# Side-chain replacements in a nanobody against an acyl-CoA thioester hydrolase

A surface that mixes oily and polar groups makes competing demands on a binder, which must cover the hydrophobic side chains while compensating the polar ones for the water it displaces. The site considered here, on an acyl-CoA thioester hydrolase from Pseudomonadota, is such a surface: tryptophan, methionine and leucine lie among amides, hydroxyls and carboxylates. All structures and binding effects described below come from computation, not from experiment.

Target sequence: MPQAPNWDRPAPFTMDFSVNSSHIDGIGHVNNAVYVDWCQQAGWSHSLALDLNLEDYRRLDAAMVIRRADYDYILSAYVGQECVMGTWLTASDGKLIMERQFQLQRKIDGKTLLRATWQLVSVRMSNGKPRRMPPEFIHRYGQAVVSTPQQF

Starting nanobody: QVQLQESGGGLVQAGGSLRLSCATSTHNLDLYIFAWFRQAPGKEREFVAVLFSNGIVKDYANSVKNRFTISRDNAKNTVYLQMNSLKPEDTAVYYCAAILAGKARFFFLNFDNWGQGTQVTVSS

Numbering runs sequentially along each chain and follows no antibody convention. Residues belong to the binder unless marked as the target's.

In the starting design, D30 of CDR1 hydrogen-bonds to target S22. In CDR2, F52 rests on target Q41 and W44, with S53, N54, V57 and D59 making further contacts. Framework residues F47 and N62 meet target L54 and E55, respectively, and F106 of CDR3 lies against target I66. Each mutant is built from, and compared with, the best design so far, called the current lead.

## 1. V57L

V57, in CDR2, rests against target M15. Lengthening it to leucine is predicted to be harmless but no improvement, so the starting design remains the current lead. L57 lies on target Q41 and S45 instead, while D59 loses its contact with target L48 and its hydrogen bond to target N53. The gains and losses may simply cancel.

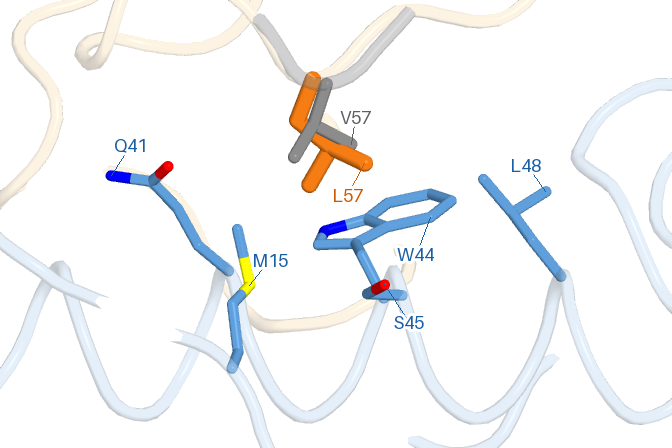
V57L near target M15, Q41, W44, S45 and L48, with the old side chain gray, the new one orange and target residues blue. The close-ups each come from a single predicted structure, whose polar contacts are dashed; the text goes by what most predictions agree on, which may be fewer bonds.

## 2. V57Y

The same valine, in contact with target M15, becomes tyrosine. Predicted affinity is much lower, and the mutant is dropped. The model finds no reliable binding arrangement. Since leucine is tolerated, a plausible inference is that a rigid ring with a polar tip does not fit beside the target's helix.

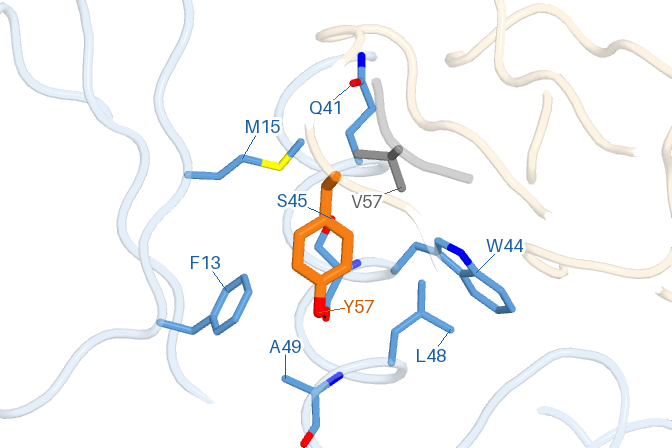
V57Y among target F13, M15, Q41, W44, S45, L48 and A49.

## 3. V57F/F108V

Phenylalanine now replaces the valine at target M15, and F108, a CDR3 residue without a consistent partner, shrinks to valine. By the model, this mutant is far less likely to bind, and it is discarded. Its placement on the target is uncertain. The result agrees with a poor fit for rings at position 57, although F108V could also be responsible.

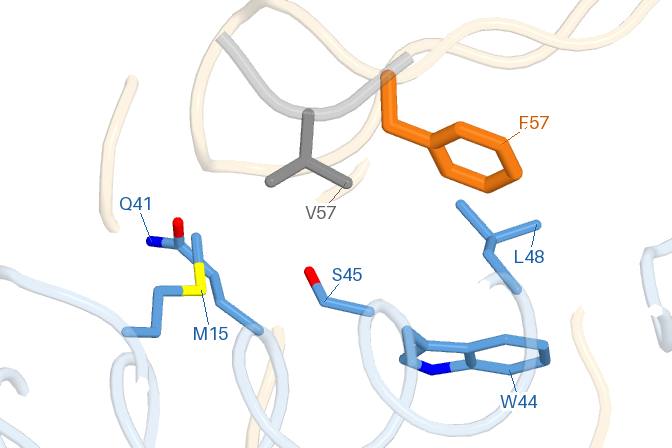
V57F beside target M15, Q41, W44, S45 and L48.

## 4. D59F/A101Y/F106W

D59, in CDR2, touches target L48 and N53 and hydrogen-bonds to N53 and the backbone of target L54. In CDR3, A101 grazes target D37 and Q40, and F106 lies on target I66. Enlarging all three is predicted to be very harmful, and the lead stands. No dependable complex emerges. Phenylalanine cannot make the aspartate's hydrogen bonds, but crowding in CDR3 is equally possible.

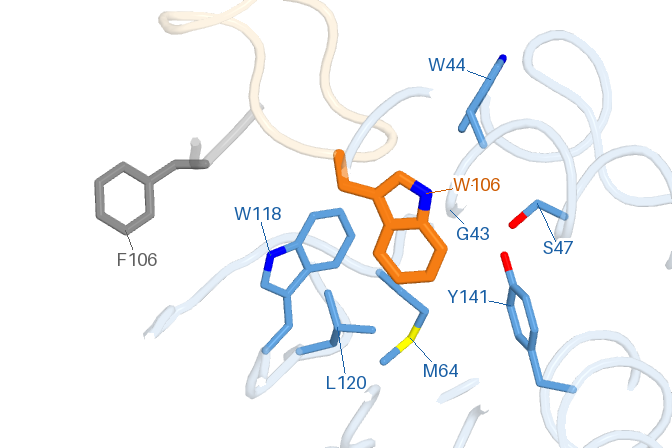
F106W, with the mutant laid onto the earlier design's pose, near target G43, W44, M64, W118 and L120.

## 5. S53N/D59L/F106V

S53, in CDR2, hydrogen-bonds to target D37 and Q41. It is replaced together with D59, the partner of target L48, N53 and L54, and F106, which touches target I66. The mutant is far inferior by the score and is not kept. Without a trustworthy structure, the cause remains open, though leucine, despite resembling aspartate in shape, offers no hydrogen-bond acceptor.

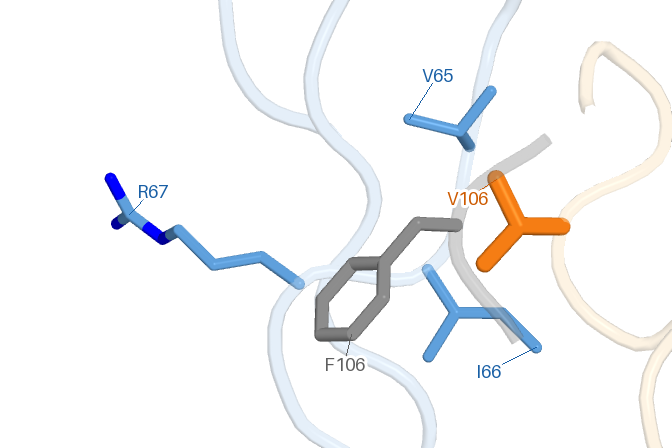
F106V, with the mutant laid onto the earlier design's pose, near target V65, I66 and R67.

## 6. V57I/L109Y

V57, against target M15, gains a carbon, while L109 of CDR3, only skimming target W44 and L54, becomes aromatic. Predicted affinity is lower, so neither replacement is retained. The model cannot place this mutant with confidence. Isoleucine branches closer to the backbone than leucine and may fit differently, but its effect cannot be separated from the tyrosine's.

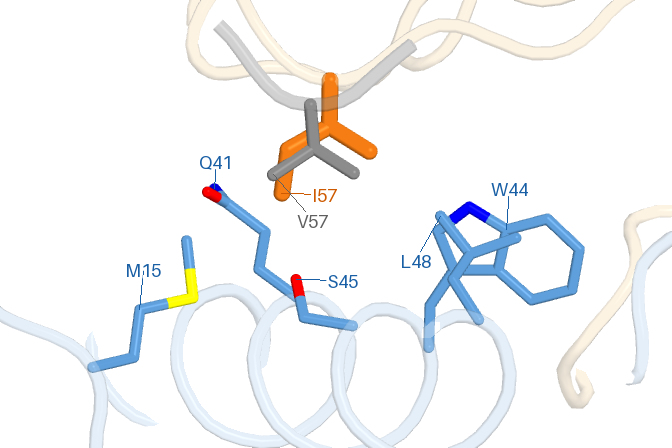
V57I alongside target M15, Q41, W44, S45 and L48.

## 7. S53K/F106W

Lysine replaces the serine that bonds to target D37 and Q41, and tryptophan replaces the phenylalanine on target I66. The pair is predicted to be harmful, leaving the lead unchanged.

K53 forms a salt bridge with target D37, W106 meets target V65, and the Y60 backbone bonds to target N53. However, D30 loses its bond to target S22, and N54 loses a hydrogen bond and its packing with target Q41. The new salt bridge apparently does not repay the disturbance around it.

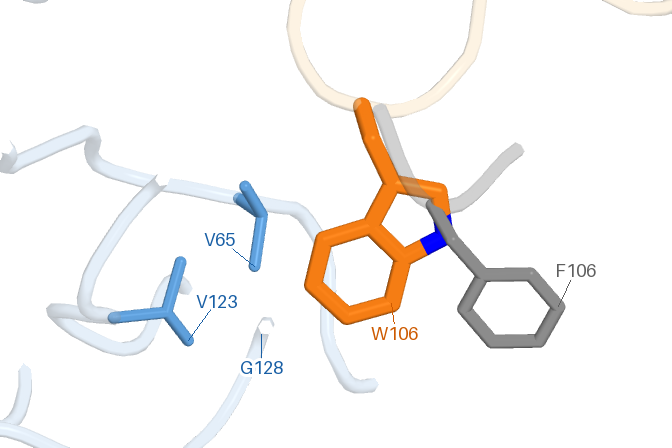
F106W, with the old binder laid onto the new pose, near target V65, V123 and G128.

## 8. D59E/R105F

D59, which contacts target L48, N53 and L54, is lengthened but keeps its charge. R105 of CDR3, at the fringe of target I66, becomes phenylalanine. The model makes this mutant much less likely to bind, and it is set aside. No convincing arrangement is found. The carboxylate's reach may matter as well as its charge, although R105F confounds that reading.

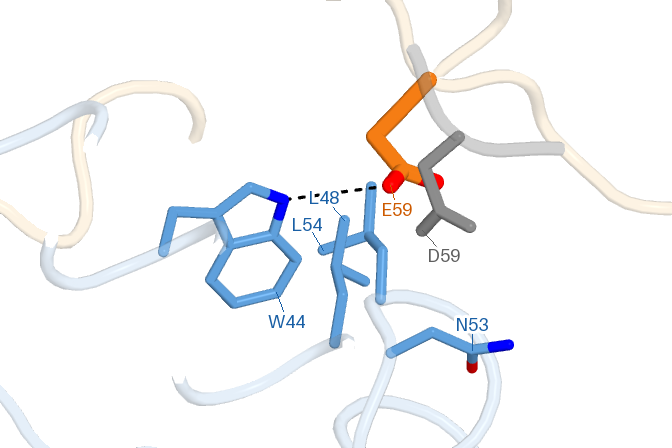
D59E near target W44, L48, N53 and L54.

## 9. N28D/F34M/V57L

Two CDR1 replacements accompany V57L. N28 only brushes target S22, F34 has no regular target contact, and V57 sits on target M15. This mutant is superior by the score and becomes the current lead.

L57 now spans target M15, Q41, W44 and S45. D28 remains marginal and M34 stays out of contact, while D30 gains a hydrogen bond to target N20 and D59 loses its bond to target N53. Because V57L alone is neutral, the CDR1 changes probably contribute, perhaps by adjusting how the loops sit, but neither can be credited individually.

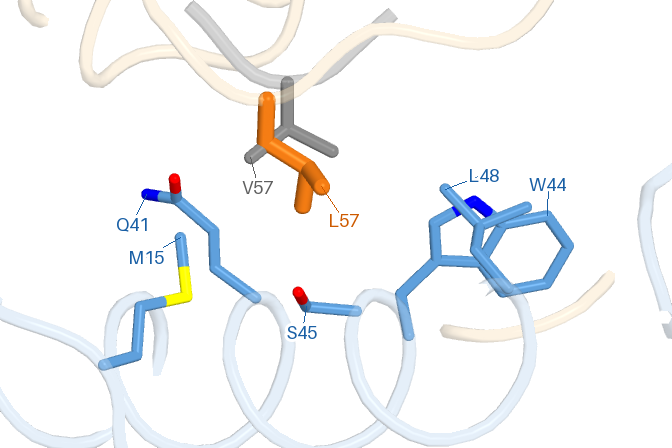
V57L against target M15, Q41, W44, S45 and L48.

## 10. L100R

L100, in CDR3, makes no sustained contact with the target. Arginine here is predicted to be helpful, and the mutant takes over as lead. R100 has no steady partner either, so the contacts do not explain the gain. An effect on loop shape or overall charge is conceivable.

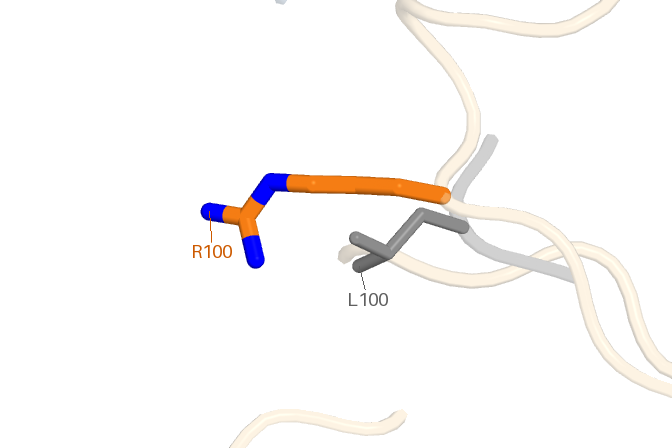
L100R, with no target residue close enough to be drawn.

## 11. L109M

In the current lead, L109 has no persistent target contact. With methionine in its place, predicted affinity is lower, and leucine is kept. M109 also finds no lasting partner. The A104 backbone bonds to target Q40 and F106 touches target L120, but the N54 backbone releases target Q41. The more flexible side chain may let CDR3 settle differently.

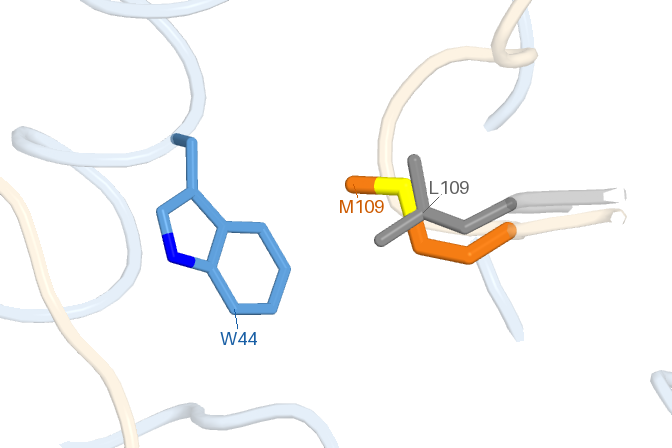
L109M near target W44.

## 12. N54H

N54, in CDR2, lies against target Q41 and hydrogen-bonds to it through both backbone and side chain. The histidine mutant is inferior by the score and is not adopted.

H54 turns to target H23 and D37, bonding to both. The S53 backbone picks up target Q41 and F107 meets target G43, while D30 loses target N20. The small amide seems to suit the glutamine better than a ring does, even one that finds other partners.

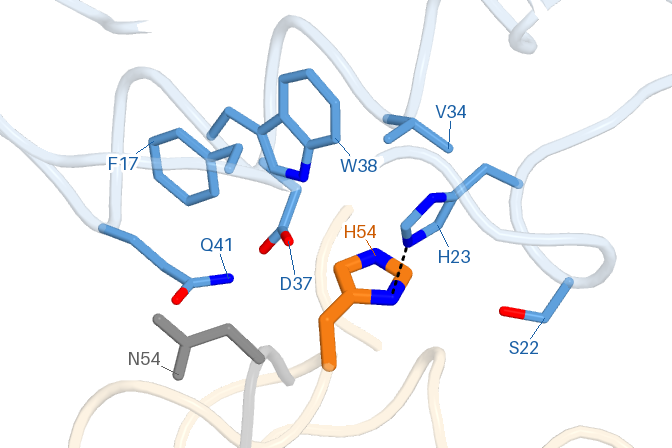
N54H among target F17, S22, H23, D37, W38 and Q41.

## 13. D28T/L31R/L57P

In CDR1, D28 lightly touches target S22, and L31 is at the edge of target S22 and H23. L57 covers target M15, Q41, W44 and S45. Replacing all three is predicted to be highly harmful, and the lead is retained.

T28 makes no steady contact, R31 reaches target V34 and forms a salt bridge with target D37, and P57 shifts to target W44, S45 and L48. Despite other new contacts, N54 loses a hydrogen bond and its packing with target Q41. Proline may distort CDR2, or arginine may displace it.

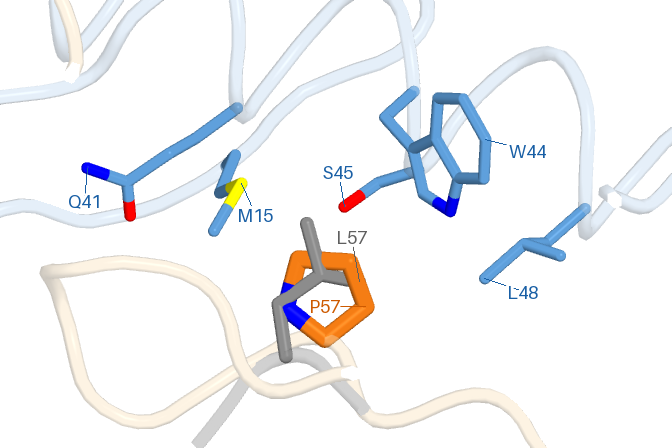
L57P beside target M15, Q41, W44, S45 and L48.

## 14. D30Q/F52T

D30 hydrogen-bonds to target N20 and S22, and F52 lies across target Q41 and W44. Predicted affinity is far lower with these replacements, so both are rejected. Q30 has no stable partner, and T52 retains only target W44. N54 loosens its hold on target Q41, and L57 trades target M15 for L48. Losing either the polar anchor or the broad aromatic face could account for the decline.

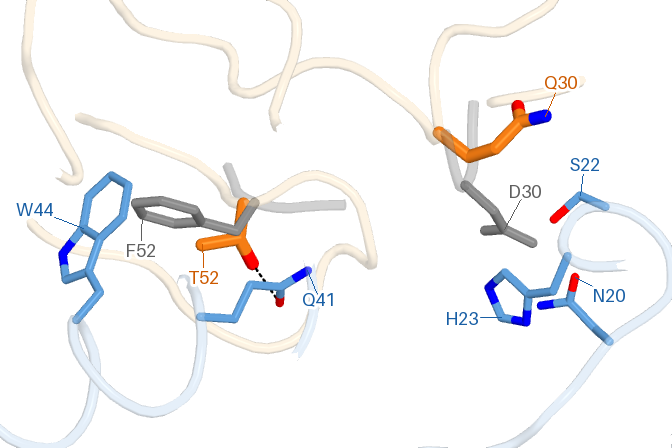
F52T and D30Q near target N20, S22, H23, Q41 and W44.

## 15. D59Y/F106Y

D59 now touches target N53 and bonds to the backbone of target L54, while F106 rests on target W44. By the model, the double tyrosine mutant is much less likely to bind, and it goes no further. Its position on the target is unresolved. Removing the carboxylate is a likely cause, though a hydroxyl on residue 106 could also be costly to bury.

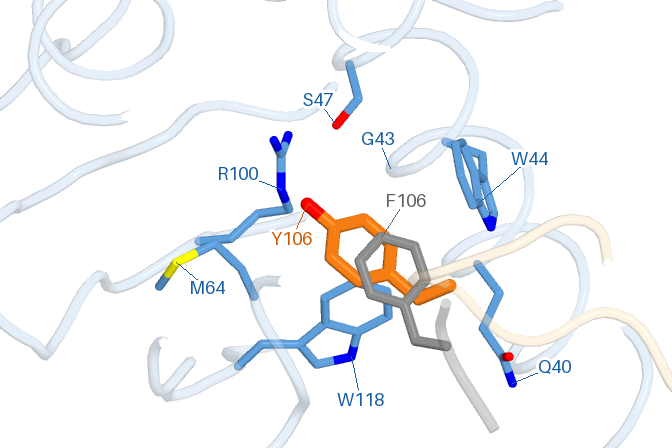
F106Y among target Q40, G43, W44, S47, M64 and W118.

## 16. A104K/R105P

Within CDR3, A104 just reaches target Q40, and R105 has no consistent partner. Predicted affinity is higher, and this mutant becomes the current lead. Neither new residue holds a steady contact, but F106 gains target L54, while the N54 backbone loses its bond to target Q41. Proline may stiffen the loop favorably as lysine preserves its positive charge, though the two effects are not separated.

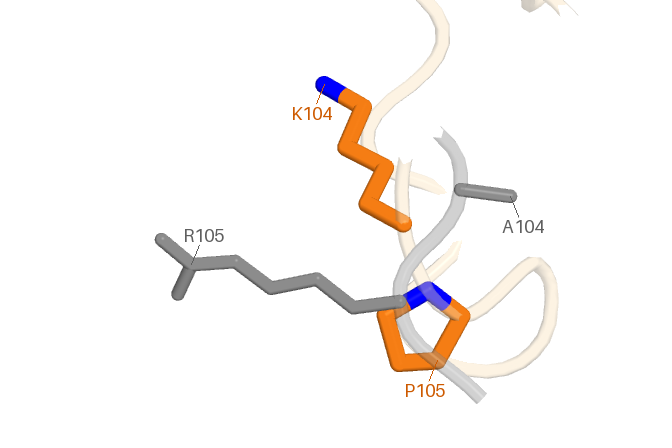
A104K and R105P, with no target residue close enough to be drawn.

## 17. G102D

G102, in CDR3, sits at the margin of target D37 and Q40. Aspartate here is predicted to be strongly harmful, so glycine stays. D102 touches target A33, and some contacts appear elsewhere, but D28 and L31 leave target S22 and F107 leaves target Y57. Repulsion from target D37 is a reasonable explanation, as is the loss of glycine's backbone freedom.

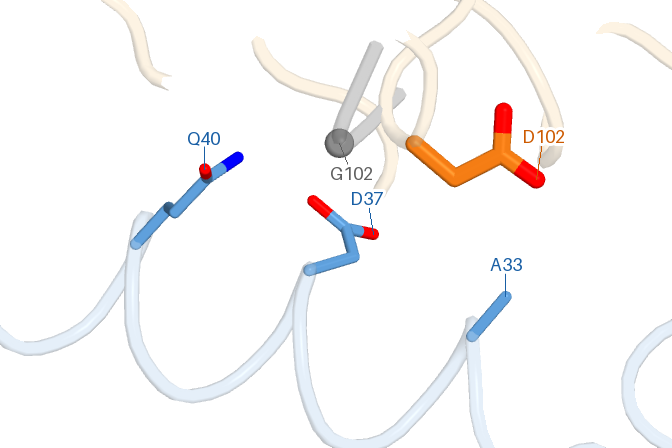
G102D near target A33, D37 and Q40.

## 18. L31K/K103F/F108Y

L31 lies against target S22, K103 of CDR3 has no regular partner, and F108 covers target V65 and M125. The mutant is markedly inferior by the score, and the lead holds. K31 barely reaches target S22, D28 loses it, and F103 finds no partner. Y108 keeps target V65 but not M125, while N62 gains a bond to target N53. Added polarity at two packing positions may be responsible, but no replacement is isolated.

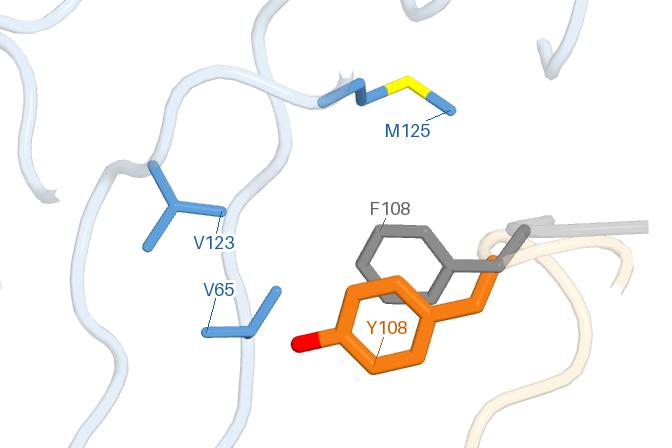
F108Y beside target V65, V123 and M125.

## The resulting design and the demands of the site

The best design is mutant 16, which carries N28D/F34M/V57L/L100R/A104K/R105P. It is far superior to the start by the score, and its interface is modelled with confidence.

Final sequence: QVQLQESGGGLVQAGGSLRLSCATSTHDLDLYIMAWFRQAPGKEREFVAVLFSNGILKDYANSVKNRFTISRDNAKNTVYLQMNSLKPEDTAVYYCAAIRAGKKPFFFLNFDNWGQGTQVTVSS

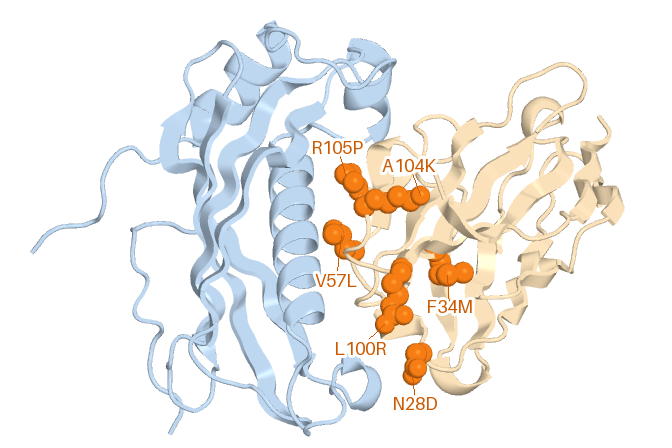
The final complex, with the target pale blue, the binder pale orange and side chains that differ from the start as orange spheres.

The predictions favor short polar side chains at the hydrogen-bonding positions: D30 for target N20 and S22, S53 for target D37 and Q41, N54 for target Q41, and D59 for the backbone of target L54. Of these, only N54 is tested alone, but every mutant that alters any of them fares worse.

Hydrophobic side chains carry much of the remaining interface. F52 covers target Q41 and W44, L57 meets target M15, Q41 and S45, and F47 lies on target L54. F106, F107 and F108 together spread over target W44, L54, Y57, A63, V65 and M125, with L109 beside target R58. The predictions also favor R100 and the K104/P105 pair, which suggests that residues outside the interface matter too.

By the model, a binder should avoid aromatic rings at position 57, aspartate at 102, histidine at 54 and methionine at 109. It should also be wary of long basic side chains at 31 or 53, since both mutants that form a salt bridge with target D37 give up contacts between N54 and target Q41 and have lower predicted affinity.